The target is an archaeal transcriptional regulator of the PadR-like family.

Target sequence: MCETGGHNCKNKLNYPERRWIQFLILRVVCQEPLHGYGIVKAIEELSEGRHIIKSGTMYTTLRRMEKEGLLESFWERSDTGPDKRMYKVTRDGRKHLKEWLEMLMERKRMMEKILLFYEQEFRGDNREDI

Starting minibinder sequence: SLSRKAKIIILKRLFPDGPFDLEEYINEDDDDDGDDDDDIDEKIVDILKLAIKFLDYILKILQ

Backbone model:
């Protein structure tokens, strides 16, 4: 939700990527609480190195997700260095991820049905397959 | 036979909430946009197959 009233919601092409980053974060934190650097590494591993999120972007995104109620944070004490801010997924965050996954599965199912119908009705459903 | 540019544009339109890494995912190199031969049926099938394959990739990551 945009907080700025209407003049400053000029967006860039990066806006859709911010939504995907949020779902990646929910996915990895849903399994166990993680601190910011741990989330970056977990996403890098999950995507097999395809997504390396810069730490500044990660912290901005995590704060926004906390404001939106998708994550909550707590401090983990450290005897050897500064305390680490840990993030865990809230009930609303889990619901949000689940709803989005269900929407993607339904979209895939619908596209599969459209493809089969098109191949049967317009490609002659006779050619290059069996 | 969609070009790489066309594949990226189509995925951005179909998934405006953003796939993350369209360029790496669309690694097939088809620089043959010179053939303007009205094979609209092949393009529709290519679009649907591309979208389904991409959804499958996303679902594998997030599940």

All structures and binding outcomes described here are computed predictions, not measurements.

The first variant, p.Asp21Phe + p.Asp39Glu + p.Leu59Met, is a poorer predicted binder than the starting design, which remains the template, the best design so far. Of the three original residues, only Leu59 is well engaged, lying against target Leu104 and Met105. A more flexible methionine may fit there less well, but the variant cannot be placed reliably, so the cause is uncertain.

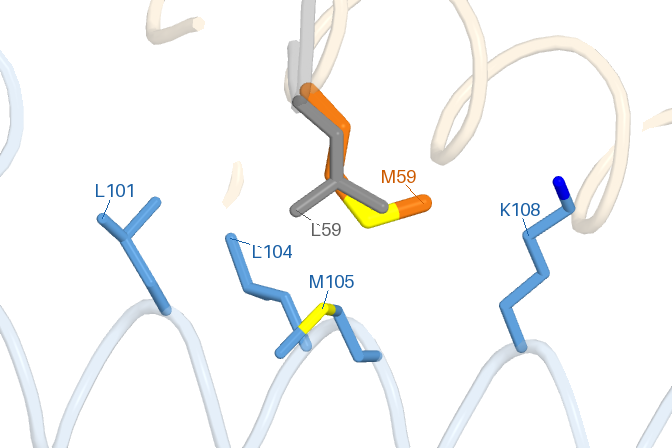
The p.Leu59Met site, with the old side chain gray, the new one orange, and target Leu101, Leu104, Met105 and Lys108 blue. Only one of the repeated predictions is pictured each time, with dashes for its possible hydrogen bonds; the text follows the consensus of the predictions, so the two can differ.

With p.Phe20Met + p.Leu59Ile + p.Gln63Asp, computed binding goes down. The mutations remove an aromatic ring from target Trp20, Leu24 and His51 and put a β-branched side chain beside target Leu104 and Met105. Either could disturb packing, though no dependable complex emerges to show it.

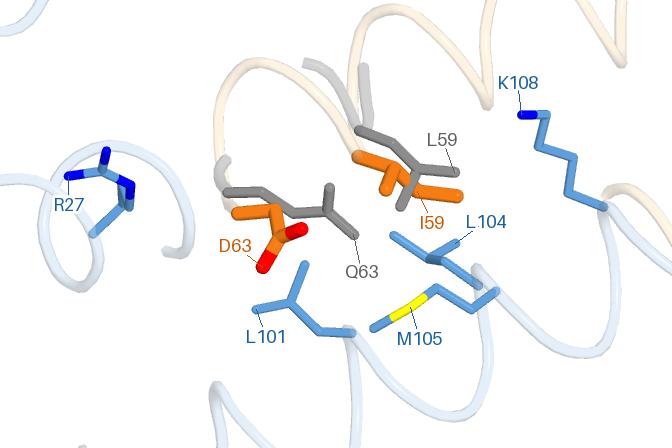
Mutations p.Leu59Ile + p.Gln63Asp near target Arg27, Leu104 and Met105.

The mutation p.Asp41Glu leaves computed binding essentially unchanged and is not kept. Both acids lie against target Tyr118 and hydrogen-bond to it, suggesting that the site tolerates an extra methylene group.

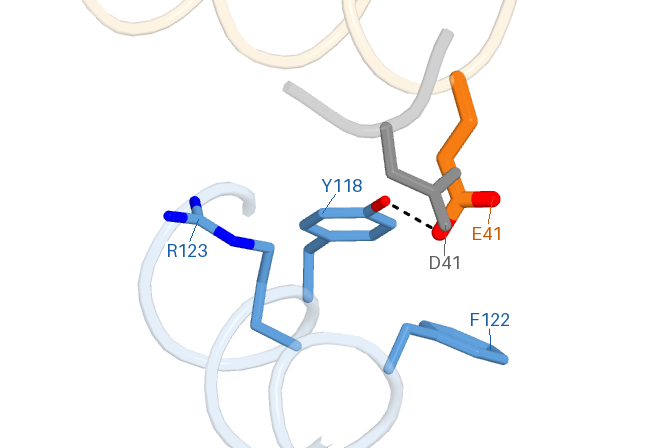
Mutation p.Asp41Glu beside target Tyr118, Phe122 and Arg123.

The variant p.Phe20Ser + p.Val45Ile outperforms the template in silico and replaces it. Binder Ser20 gives up the ring's packing for a hydrogen bond to target Glu17. In the binder's third helix, Val45 touched target Leu115 and Arg123, whereas the larger Ile45 meets Leu115, Tyr118 and Glu119. Fuller hydrophobic packing may help, but neither mutation is tested alone.

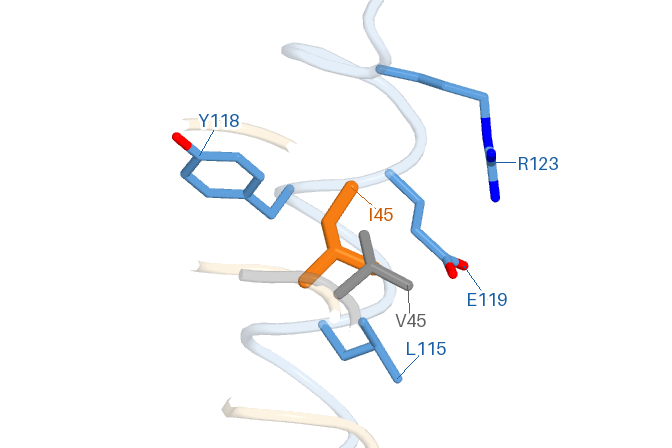
Mutation p.Val45Ile among target Leu115, Tyr118, Glu119 and Arg123.

For p.Ile58Trp, the predicted effect is neutral, and Ile58 stays. The indole extends contact from target Trp20 to Leu24 and His51, but losses elsewhere, including the hydrogen bond from binder Asp41 to target Tyr118, may offset this.

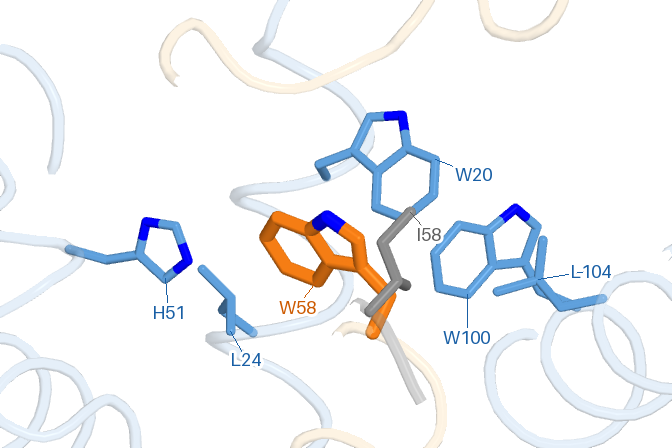
Mutation p.Ile58Trp near target Trp20, Leu24 and His51.

Computed binding goes up with p.Leu62Phe, which joins the template. Near the end of the third helix, Leu62 already sits among target Trp20, Leu24, Arg27, Trp100 and Leu101. Phenylalanine keeps these neighbors and the backbone hydrogen bond to Arg27, and also reaches target Phe23 and Leu97. The larger ring probably fills this mostly hydrophobic pocket more completely.

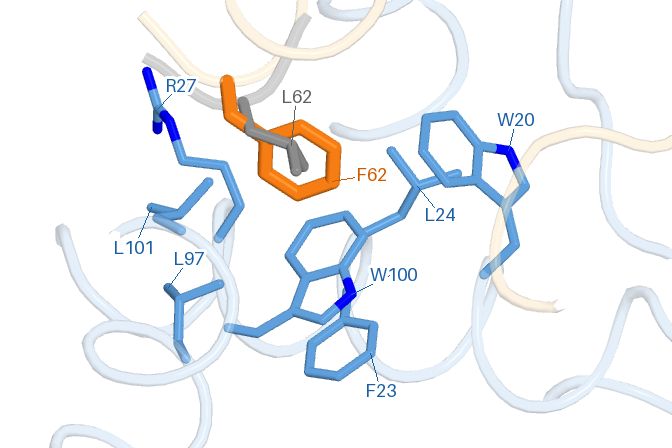
Mutation p.Leu62Phe among target Trp20, Phe23, Leu24, Leu97 and Trp100.

The combination p.Arg13Gln + p.Gly18Phe + p.Ala51Gly is predicted to impair binding severely. Binder position 13 has no lasting contact before or after, and Phe18 only grazes target Pro16. Gly51 loses the methyl group that rested on target Met111, and glycine also tends to destabilize helices, making it a plausible but unproven cause.

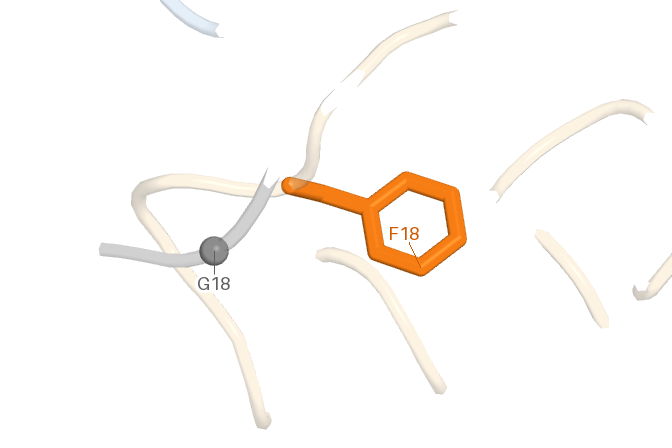
Mutation p.Gly18Phe, with the old binder overlaid on the new pose and no target residue near enough to draw.

The variant p.Ser20Arg + p.Ile52Lys + p.Phe62Val is a far poorer predicted binder. It has no reliable placement, so only the old contacts offer clues. Arginine replaces a small residue next to target Glu17, lysine brings a charge toward target Met111 and Leu115, and valine probably underfills the pocket that held Phe62.

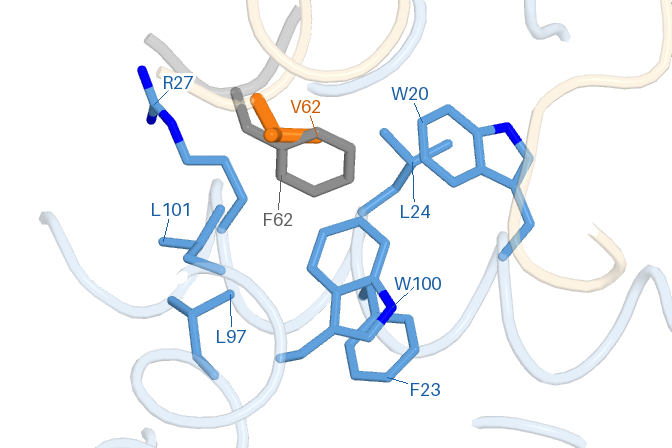
Mutation p.Phe62Val among target Trp20, Phe23, Leu97 and Trp100.

Introducing p.Asp39Thr makes no appreciable difference in silico, and the template stands. Neither residue at this loop position holds a contact with the target, which may explain the indifference.

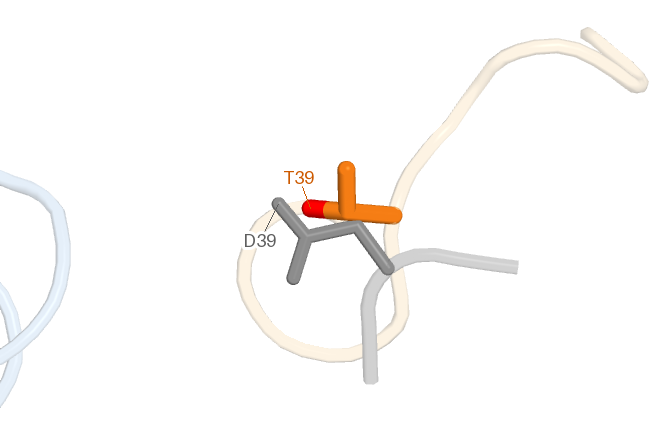
Mutation p.Asp39Thr, with no target residue close enough to show.

The predicted effect of p.Gly18Phe + p.Glu24Ile + p.Asp31Glu is positive, and all three mutations are carried forward. Where Gly18 merely brushed target Trp20, Phe18 nestles against Trp20, Trp100 and Leu104. Binder Pro19 and Leu22 also gain packing nearby. Ile24 forfeits a salt bridge to target Arg50, while position 31 stays out of contact. Burial of the new ring is a likely contributor, yet Phe18 did not reach this site in the earlier combination, so its value seems to depend on the accompanying mutations.

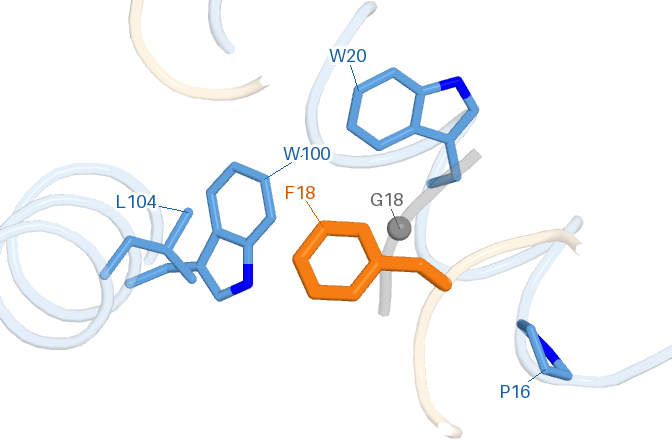
Mutation p.Gly18Phe beside target Pro16, Trp20, Trp100 and Leu104.

Next, p.Leu22Ala + p.Asp46Glu + p.Ala51Gly underperforms the new template in silico. Ala22, in the second helix, no longer reaches target Trp20, and Gly51 scarcely meets target Met111. Since binder position 46 has no steady partner, the lost nonpolar packing is the likelier explanation.

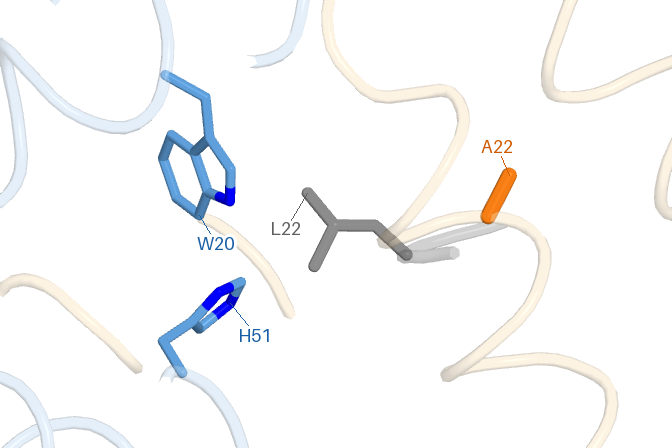
Mutation p.Leu22Ala near target Trp20 and His51.

With p.Ile52Tyr + p.Ile58Val + p.Phe62His, computed binding drops sharply. No trustworthy complex is obtained, but all three mutations alter hydrophobic contacts of the third helix. Tyrosine may crowd target Met111 and Leu115, valine offers target Trp20 less surface, and histidine is probably too polar for the pocket around binder position 62.

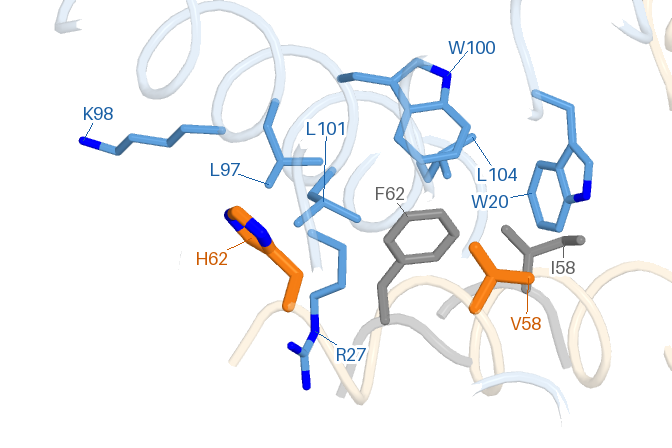
Mutations p.Ile58Val + p.Phe62His, overlaid on the earlier design's pose, near target Trp20, Arg27 and Trp100.

The pair p.Ile52Leu + p.Ile58Tyr has a strongly negative predicted effect. In the template, Ile52 fits among target Lys108, Met111, Glu112 and Leu115, and Ile58 lies on target Trp20. Tryptophan was tolerated at 58 in an earlier template, so bulk alone is a weak explanation. Altered branching at 52 or a buried hydroxyl at 58 could matter, but the variant's placement is too uncertain to tell.

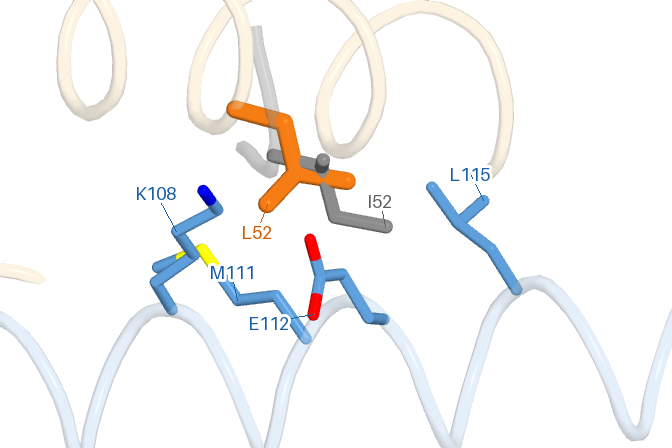
Mutation p.Ile52Leu among target Lys108, Met111, Glu112 and Leu115.

The variant p.Asp21Ala + p.Asp46Glu is predicted to impair binding. Neither aspartate had a steady target contact. Ala21 now touches target Trp20, while binder Pro19 and Leu22 leave it and binder Tyr25 stops packing against target Arg50. The new contact seems to come with an unfavorable shift around the second helix.

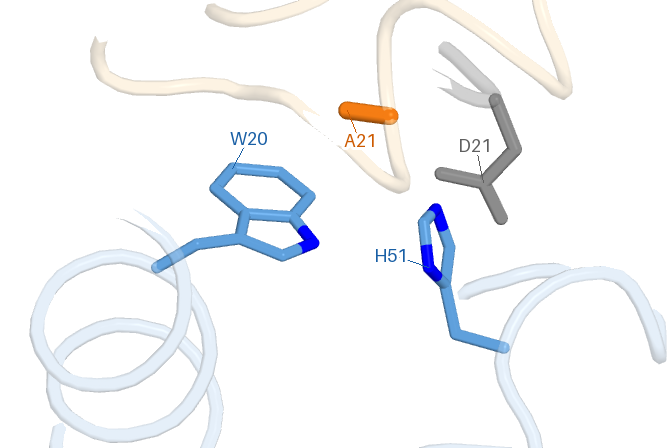
Mutation p.Asp21Ala near target Trp20 and His51, with the old binder overlaid on the new pose.

Computed binding falls steeply with p.Leu14Glu + p.Ile45Leu + p.Ile58Val. Glu14 preserves the backbone hydrogen bond to target Arg107, and Val58 still meets target Trp20. Leu45 keeps target Tyr118 and Arg123 but loses Leu115 and Glu119. Isoleucine's shape may suit that site better, although the contacts do not fully explain so large a decline.

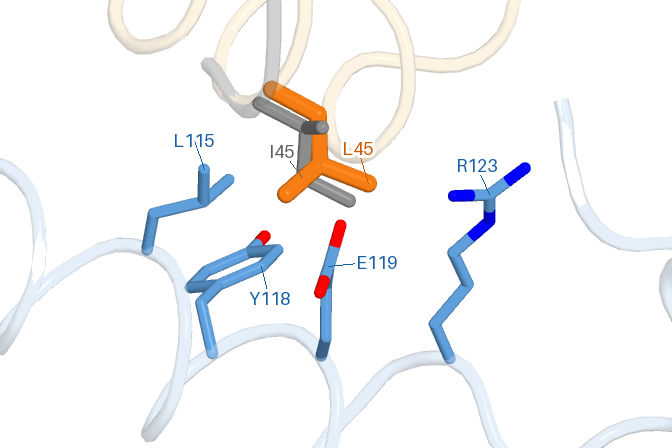
Mutation p.Ile45Leu among target Leu115, Tyr118, Glu119 and Arg123.

Combining p.Tyr25Phe + p.Leu48Met gives a poorer predicted binder. Met48 covers target Ile114 and Leu115 as leucine did. Phe25, in the second helix, loses both the hydrogen bond and the packing that tyrosine made with target Arg50.

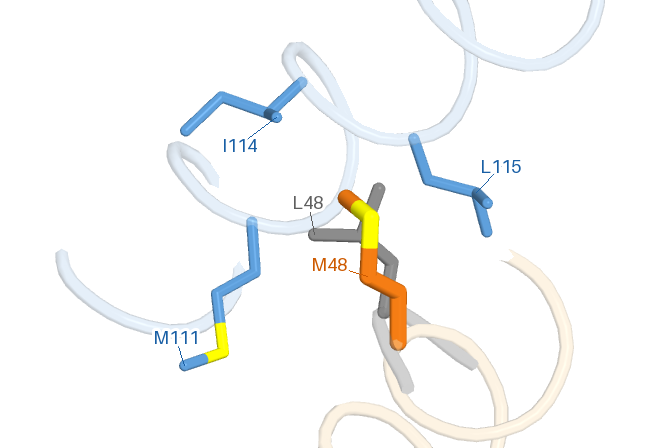
Mutation p.Leu48Met beside target Met111, Ile114 and Leu115.

On its own, p.Tyr25Phe underperforms in silico. Removing just the hydroxyl again abolishes steady contact with target Arg50, and binder Phe18 and Pro19 lose some packing too. The hydrogen bond may therefore position the helix and its adjoining loop. This mutation could also account for the preceding result.

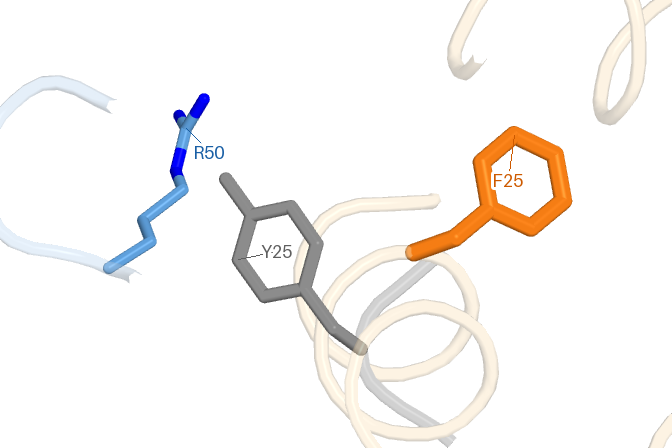
Mutation p.Tyr25Phe beside target Arg50.

The mutation p.Phe15Glu is predicted to impair binding greatly. In the template, this loop phenylalanine lies against target Arg107. Glutamate forms a salt bridge with that arginine and touches target Leu104, but the ion pair apparently cannot repay the loss of the ring and the cost of desolvating a charge beside nonpolar residues.

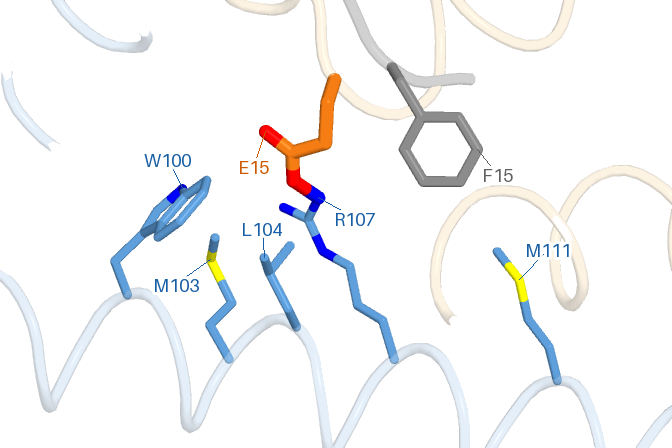
Mutation p.Phe15Glu near target Leu104, Arg107 and Met111.

The best design overall is p.Gly18Phe + p.Phe20Ser + p.Glu24Ile + p.Asp31Glu + p.Val45Ile + p.Leu62Phe, a far better predicted binder than the starting design, with a confidently modelled interface.

Final sequence: SLSRKAKIIILKRLFPDFPSDLEIYINEDDEDDGDDDDDIDEKIIDILKLAIKFLDYILKIFQ

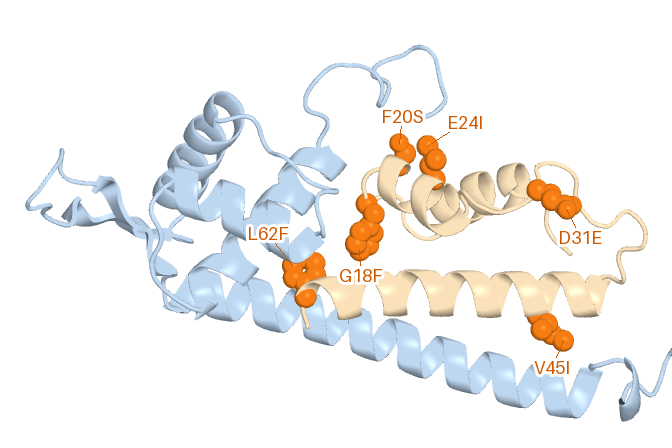
The final complex, with the target pale blue, the binder pale orange and the mutated side chains as orange spheres.

Against this target, the predictions favor a helix with a continuous hydrophobic face. Binder Ile45, Leu48, Ala51, Ile52, Leu55 and Leu59 follow the target surface from Leu104 to Tyr118, and a large nonpolar ring at binder position 62 fills the pocket lined by target Phe23, Leu97 and Trp100. Binder Phe18, Pro19, Leu22 and Ile58 gather around target Trp20. Two target arginines favor aromatic partners: Arg107 takes binder Phe15, and Arg50 takes binder Tyr25 with its hydroxyl intact. Polar contacts flank this core, including an acid at binder position 41, aspartate or glutamate, facing target Tyr118.

The predictions argue most directly against trading the ring at binder position 15 for an acid or removing the hydroxyl at 25. Less certainly, because the evidence comes from combined mutations, they disfavor small or polar residues at 62, glycine at 51, shortening Leu22, and replacing Ile52 or Leu59.